The binder, a nanobody, covers a surface of Leptospira SCO1/SenC where a helix bearing both hydrophobic and charged side chains lies beside a stretch of strand and loop.

Target sequence: MDLSSAWETDQGKTVTFQKLAGEKFILSVFYTSCKTVCPLVIRDLKEMDRNRTFQNEKIVLVDIDAKDKAIDLENFRKREELNDRWILIRGTEPNIRELAAVLEINYRSNGPEIEHTVGKFEVSEDGQIRKIIERKPVLE

Starting nanobody: QVQLQESGGGLVQAGGSLRLSCAASGSVTSIYLAGWYRQAPGKQREFVAISIRRFANYAGSVKGRFTISRDNAKNTVYLQMNSLEPEDTAVYYCNVEVDGKMYWGQGTQVTVSA

None of these binders has been made or assayed; every structure and outcome is computed. Residues are numbered sequentially along each chain, rather than by an antibody scheme, and all substitutions are in the binder.

## Candidate 1

Problem: In CDR2, R53 forms salt bridges with target D44 and E134, while N57 hydrogen-bonds to the target backbone at K35 and T36. What does R53->E/N57->H do?

Solution: It is predicted to destabilize the complex severely, leaving no reliable pose. Glutamate may repel the two acids, and histidine may not fit asparagine's site.

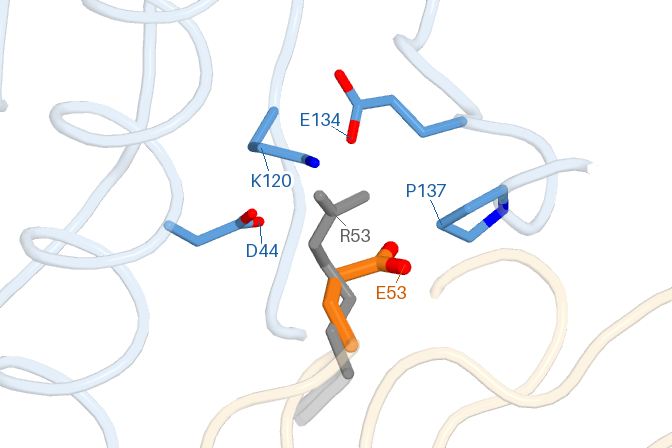
R53->E near target D44, K120 and E134, with the old side chain gray, the new one orange and target residues blue. Throughout, dashed lines are the polar contacts of just the one model drawn; the discussion ignores those that don't recur across predictions.

## Candidate 2

Problem: CDR2's I52 rests against L40, V41 and D44 of the target helix, and its neighbor R54 pairs with target E47. How does I52->Q/R54->K fare?

Solution: It ranks far lower and cannot be placed with confidence. Lysine keeps the positive charge, so a polar glutamine on the hydrophobic patch is the likelier cause, though neither substitution is isolated.

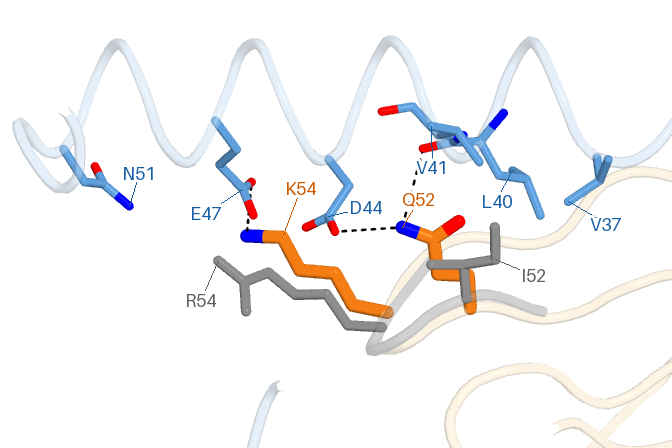
I52->Q/R54->K beside target L40, V41, D44 and E47.

## Candidate 3

Problem: What does I52->L do against the same target residues, L40, V41 and D44?

Solution: The substitution is predicted to be tolerated, and the starting design remains the running best. Leucine keeps these contacts, as suits a similarly sized hydrophobe, and binder Y32 gains a hydrogen bond to target K120.

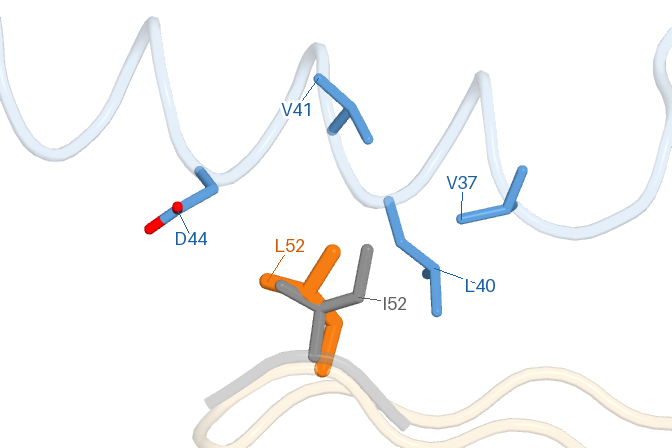
I52->L with target V37, L40, V41 and D44.

## Candidate 4

Problem: S30 in CDR1 grazes target E134 and R135, and F55 in CDR2 leans on target R43. What follows from S30->G/F55->I?

Solution: The pair is predicted to be highly damaging. No dependable pose emerges. Isoleucine may poorly replace a flat ring against arginine, or glycine may loosen CDR1.

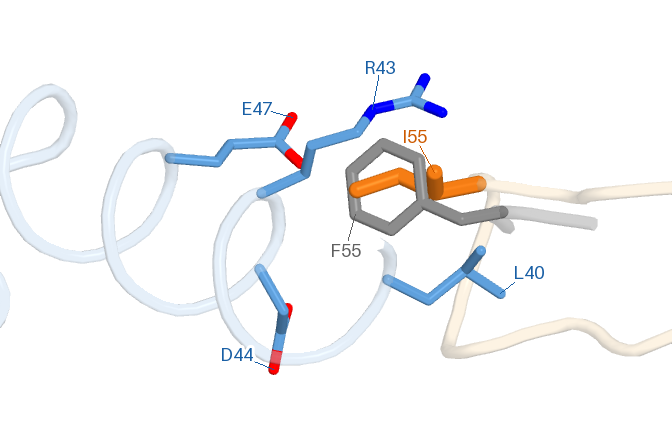
F55->I facing target L40, R43, D44 and E47.

## Candidate 5

Problem: Binder R53 pairs with target D44 and E134 but also sits near positively charged K120. In CDR3, E97 contacts target T117 and hydrogen-bonds to the V118 backbone. Where does R53->N/E97->Q rank?

Solution: It ranks higher and becomes the running best. N53 trades the salt bridges for a hydrogen bond to target D44, and Q97 keeps glutamate's contacts. Relieving repulsion from K120 could help, as could removing a charge pressed against the target backbone.

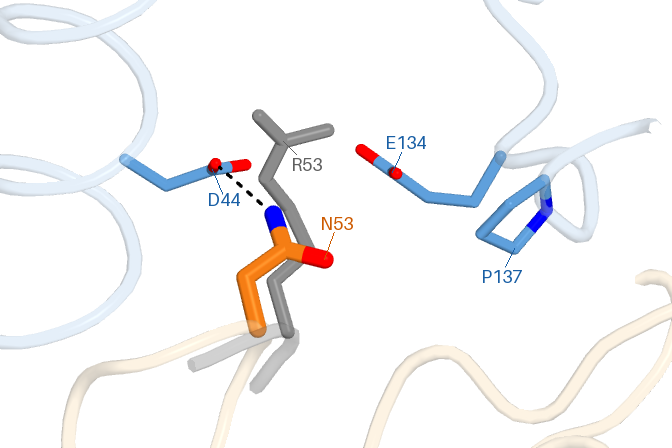
R53->N near target D44, E134 and P137.

## Candidate 6

Problem: Binder Y32, in CDR1, and N53 both hydrogen-bond to target D44, and the tyrosine also lies against target V118, K120 and E134. What comes of Y32->D/N53->T?

Solution: The ranking hardly moves, so the running best stands. D32 has no lasting contact, T53 only brushes target D44 and E134, and binder I52 leaves D44. The contacts do not explain why these losses cost so little.

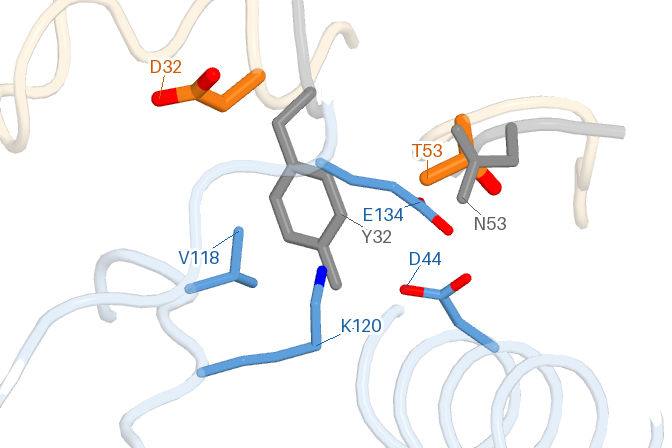
Y32->D/N53->T with target D44, V118, K120 and E134.

## Candidate 7

Problem: L33 in CDR1 touches V37 of the target helix. What is the effect of L33->V?

Solution: This single substitution is predicted to stabilize the complex and is carried forward. Valine still touches target V37. With no new partner to explain the gain, the shorter, more constrained side chain may simply fit better.

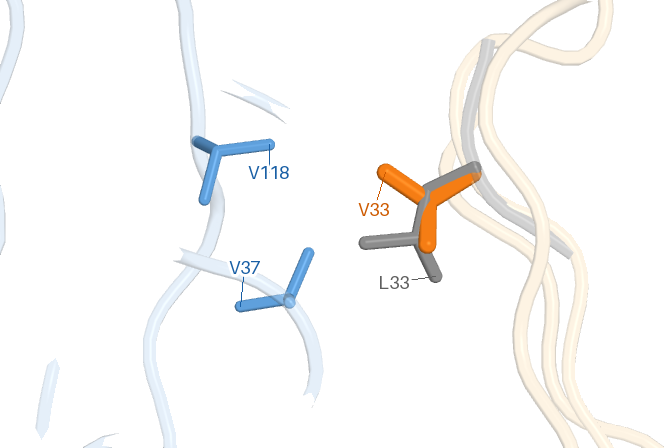
L33->V beside target V37 and V118.

## Candidate 8

Problem: Binder N57 bonds to the backbone of target K35 and T36, while G100 in CDR3 skims target E104, N106 and T117. How does N57->G/G100->T compare?

Solution: It ranks far below the running best. G57 loses the hydrogen bonds, T100 meets target K131, and packing shifts, with binder V33 leaving target V37 and binder I52 leaving target V41 and D44. A lost anchor, added bulk in CDR3, or both may be responsible.

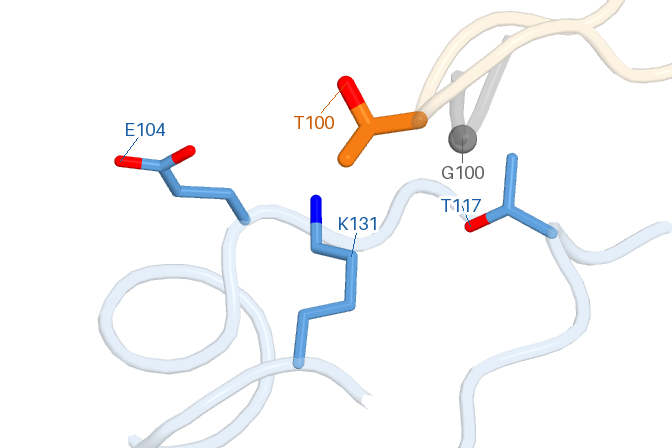
G100->T with target E104, T117 and K131.

## Candidate 9

Problem: Besides making those hydrogen bonds, binder N57 rests on target L40, while binder S30 lightly touches target E134. What does S30->M/N57->L bring?

Solution: Strong destabilization is predicted, with no trustworthy pose. Leucine is close to asparagine in size but its side chain cannot hydrogen-bond, a plausible cause, although methionine may contribute.

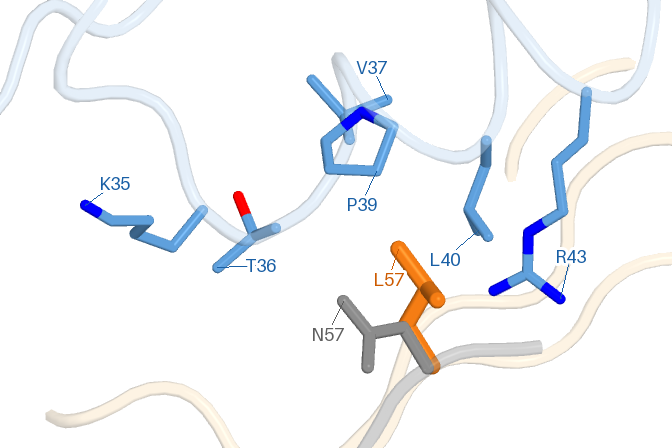
N57->L, overlaid on the earlier design's pose, near target K35, T36 and L40.

## Candidate 10

Problem: Binder Y32 spans target D44, V118, K120 and E134, and A56 in CDR2 just reaches target L40 and R43. How does Y32->Q/A56->G do?

Solution: It ranks lower. Q32 retains only target E134, G56 stays marginal, and binder V33 shifts from target V37 to V118. Since candidate 6 loses the tyrosine without penalty, extra CDR2 flexibility from glycine may matter here.

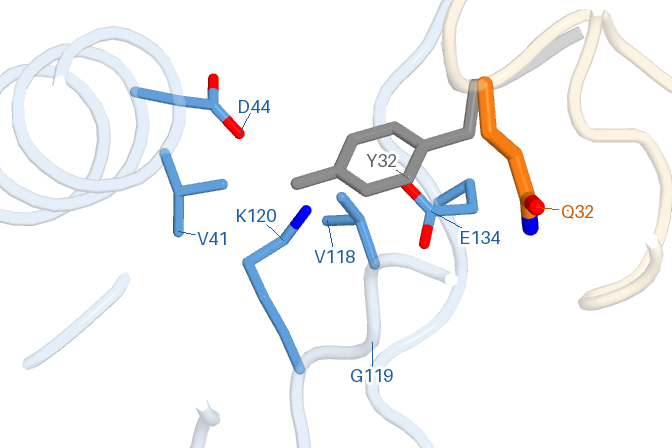
Y32->Q among target D44, V118, K120 and E134.

## Candidate 11

Problem: With V33, N53 and Q97 now in the binder, I52 still meets target L40, V41 and D44. What does I52->L do in this setting?

Solution: It ranks about level with the running best and is not kept. Leucine has the same partners, while binder Y32 stops packing against target K120. The two isomers appear interchangeable.

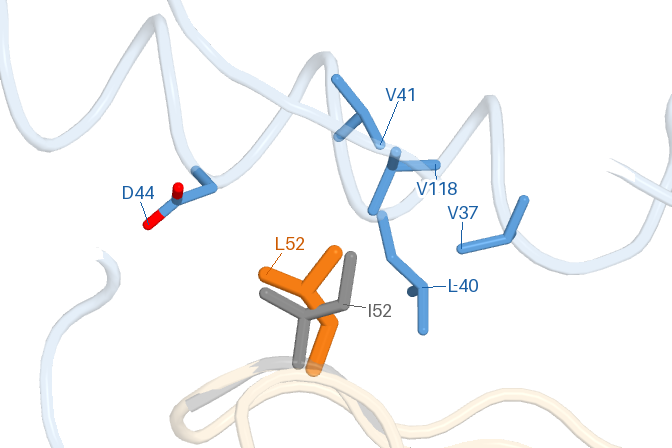
I52->L near target L40, V41, D44 and V118.

## Candidate 12

Problem: Binder N53 hydrogen-bonds to target D44, and binder F55 lies along target R43, D44 and E47. What is expected of N53->G/F55->Y?

Solution: Together they are predicted to be damaging. Y55 gains a hydrogen bond to target E47, and the G53 backbone bonds to target E134, but both positions lose target D44. That loss, or a looser loop, may outweigh the new bonds.

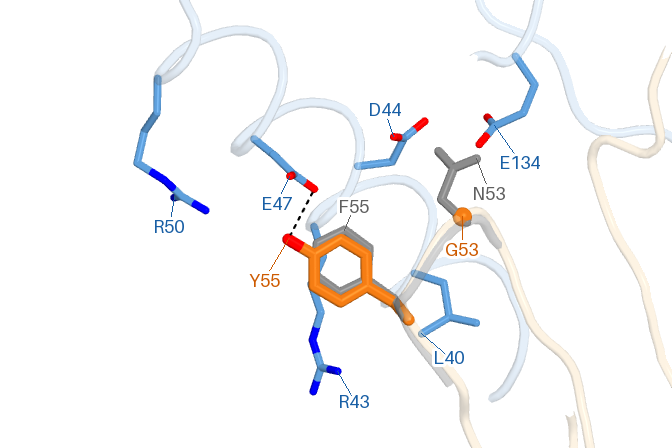
N53->G/F55->Y with target R43, D44, E47 and E134.

## Candidate 13

Problem: Binder I52 sits on target L40, V41 and D44, and M102 in CDR3 touches target T117. Where does I52->L/M102->F land?

Solution: The pair is predicted to be advantageous and becomes the running best. F102 covers target E115, H116 and T117, L52 keeps target L40 and V41, and binder Y32 moves its hydrogen bond from target D44 to K120. Because I52->L alone is neutral in candidate 11, the broad aromatic ring probably supplies the gain.

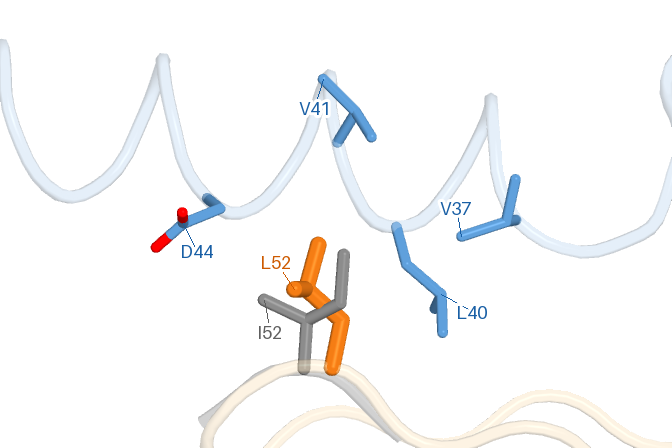
I52->L against target V37, L40, V41 and D44.

## Candidate 14

Problem: Binder S30 now has no persistent partner, while Y32 contacts target V118 and E134 and bonds to K120. What results from S30->E/Y32->N?

Solution: The candidate ranks higher, and both substitutions are kept. N32 hydrogen-bonds to the backbone of target V118, and E30 grazes target E134 and R135. The backbone bond may help, as may weak attraction to R135, but their shares cannot be separated.

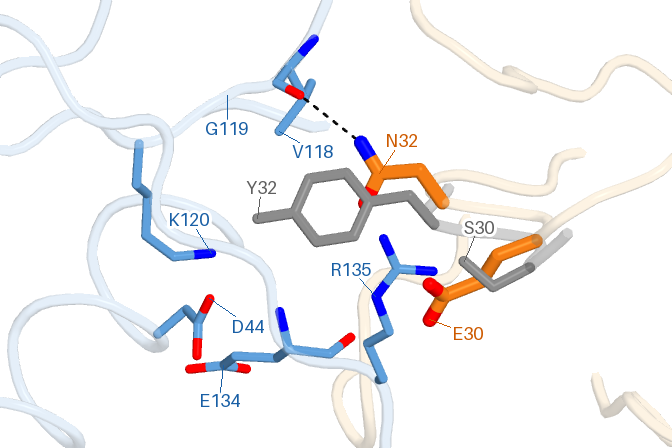
S30->E/Y32->N near target V118, K120, E134 and R135.

## Candidate 15

Problem: Binder L52 nestles against target L40, V41 and V118. What happens with L52->T?

Solution: Threonine is predicted to destabilize the complex. It reaches only target L40, while binder N53 loses its bond to target D44 and binder F55 leaves L40. A small polar side chain probably underfills this hydrophobic patch.

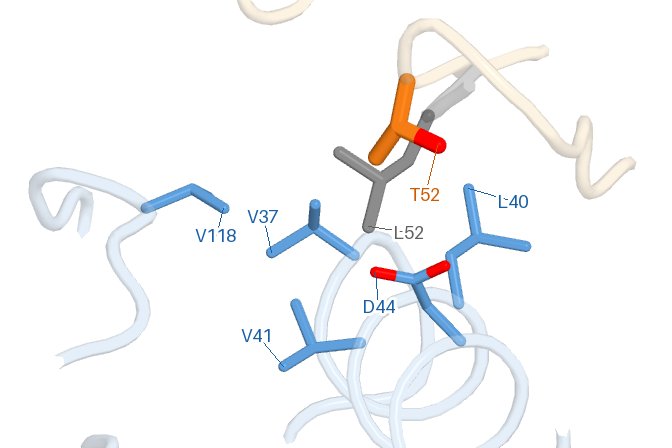
L52->T with target L40, V41, D44 and V118.

## Candidate 16

Problem: Binder N57 holds the target backbone at K35 and T36, and F102 now contacts target N106, R108, E115, H116 and T117. How does N57->F/F102->Q fare?

Solution: It ranks far lower, and its placement is uncertain. Losing the hydrogen-bonding amide at one site and the aromatic surface at the other could each contribute.

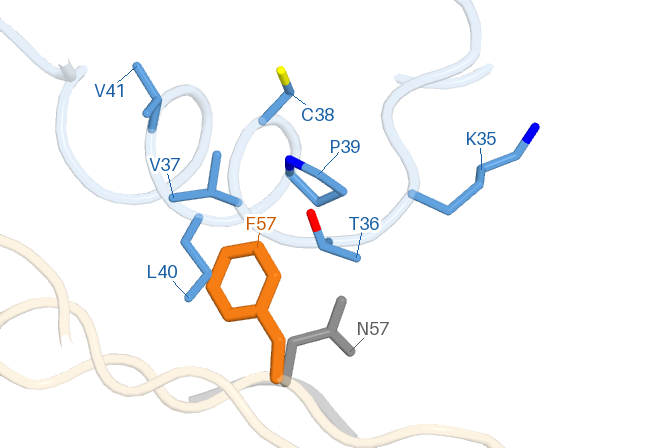
N57->F, overlaid on the earlier design's pose, beside target K35, T36 and L40.

## Candidate 17

Problem: Binder V33 touches target V37 and V118, and the backbone of binder G100 bonds to target N106 and T117. What does V33->L/G100->H do?

Solution: It is predicted to be very damaging. Both positions keep their contacts, but binder Q97, F102 and W104 lose, respectively, a backbone bond to target H116, packing against N106 and a bond to E115. Leucine reverses the gain of candidate 7, and histidine's bulk may displace CDR3.

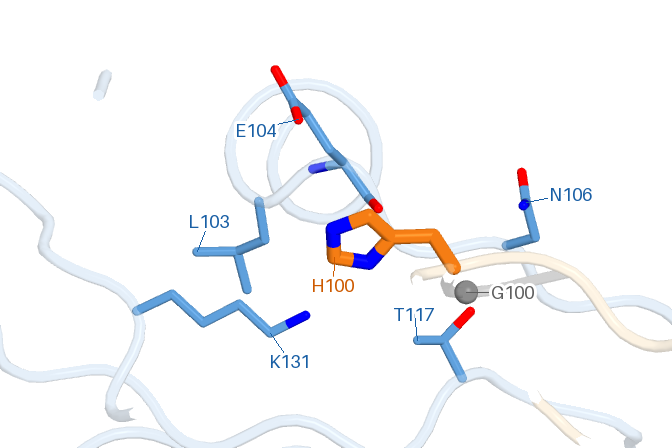
G100->H near target E104, N106, T117 and K131.

## The resulting design

Candidate 14 is the overall best and ranks far higher than the start. It carries S30->E/Y32->N/L33->V/I52->L/R53->N/E97->Q/M102->F.

Its sequence: QVQLQESGGGLVQAGGSLRLSCAASGSVTEINVAGWYRQAPGKQREFVAISLNRFANYAGSVKGRFTISRDNAKNTVYLQMNSLEPEDTAVYYCNVQVDGKFYWGQGTQVTVSA

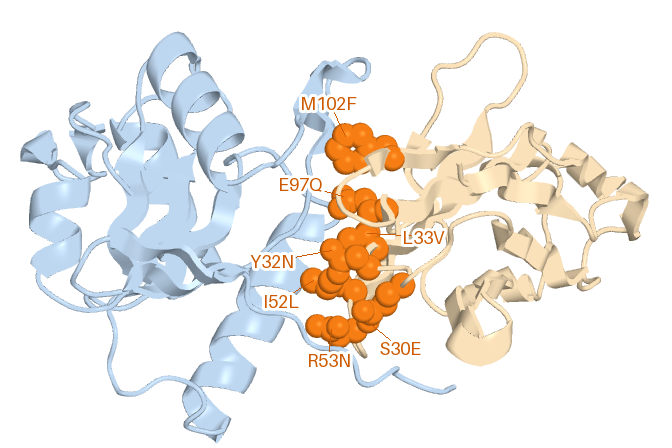
The final complex, with the target pale blue, the binder pale orange and side chains that differ from the start as orange spheres.

Against the target helix, the predictions favor hydrophobic side chains of suitable size: valine over leucine at binder position 33, leucine or isoleucine at 52, and phenylalanine at 55, with binder R54 paired to target E47. At binder position 102, they favor an aromatic ring across target E115, H116 and T117.

For polar contacts, they favor neutral amides. Binder N32, N57 and Q97 bond to the target backbone, and N53 bonds to target D44 and E134. This evidence comes from paired substitutions, so individual contributions remain uncertain.

The predictions argue against a polar residue at binder position 52 and, more tentatively, an acid at 53. They also favor leaving binder N57 and G100 alone: every candidate that replaces either ranks far lower, though always with a second substitution present.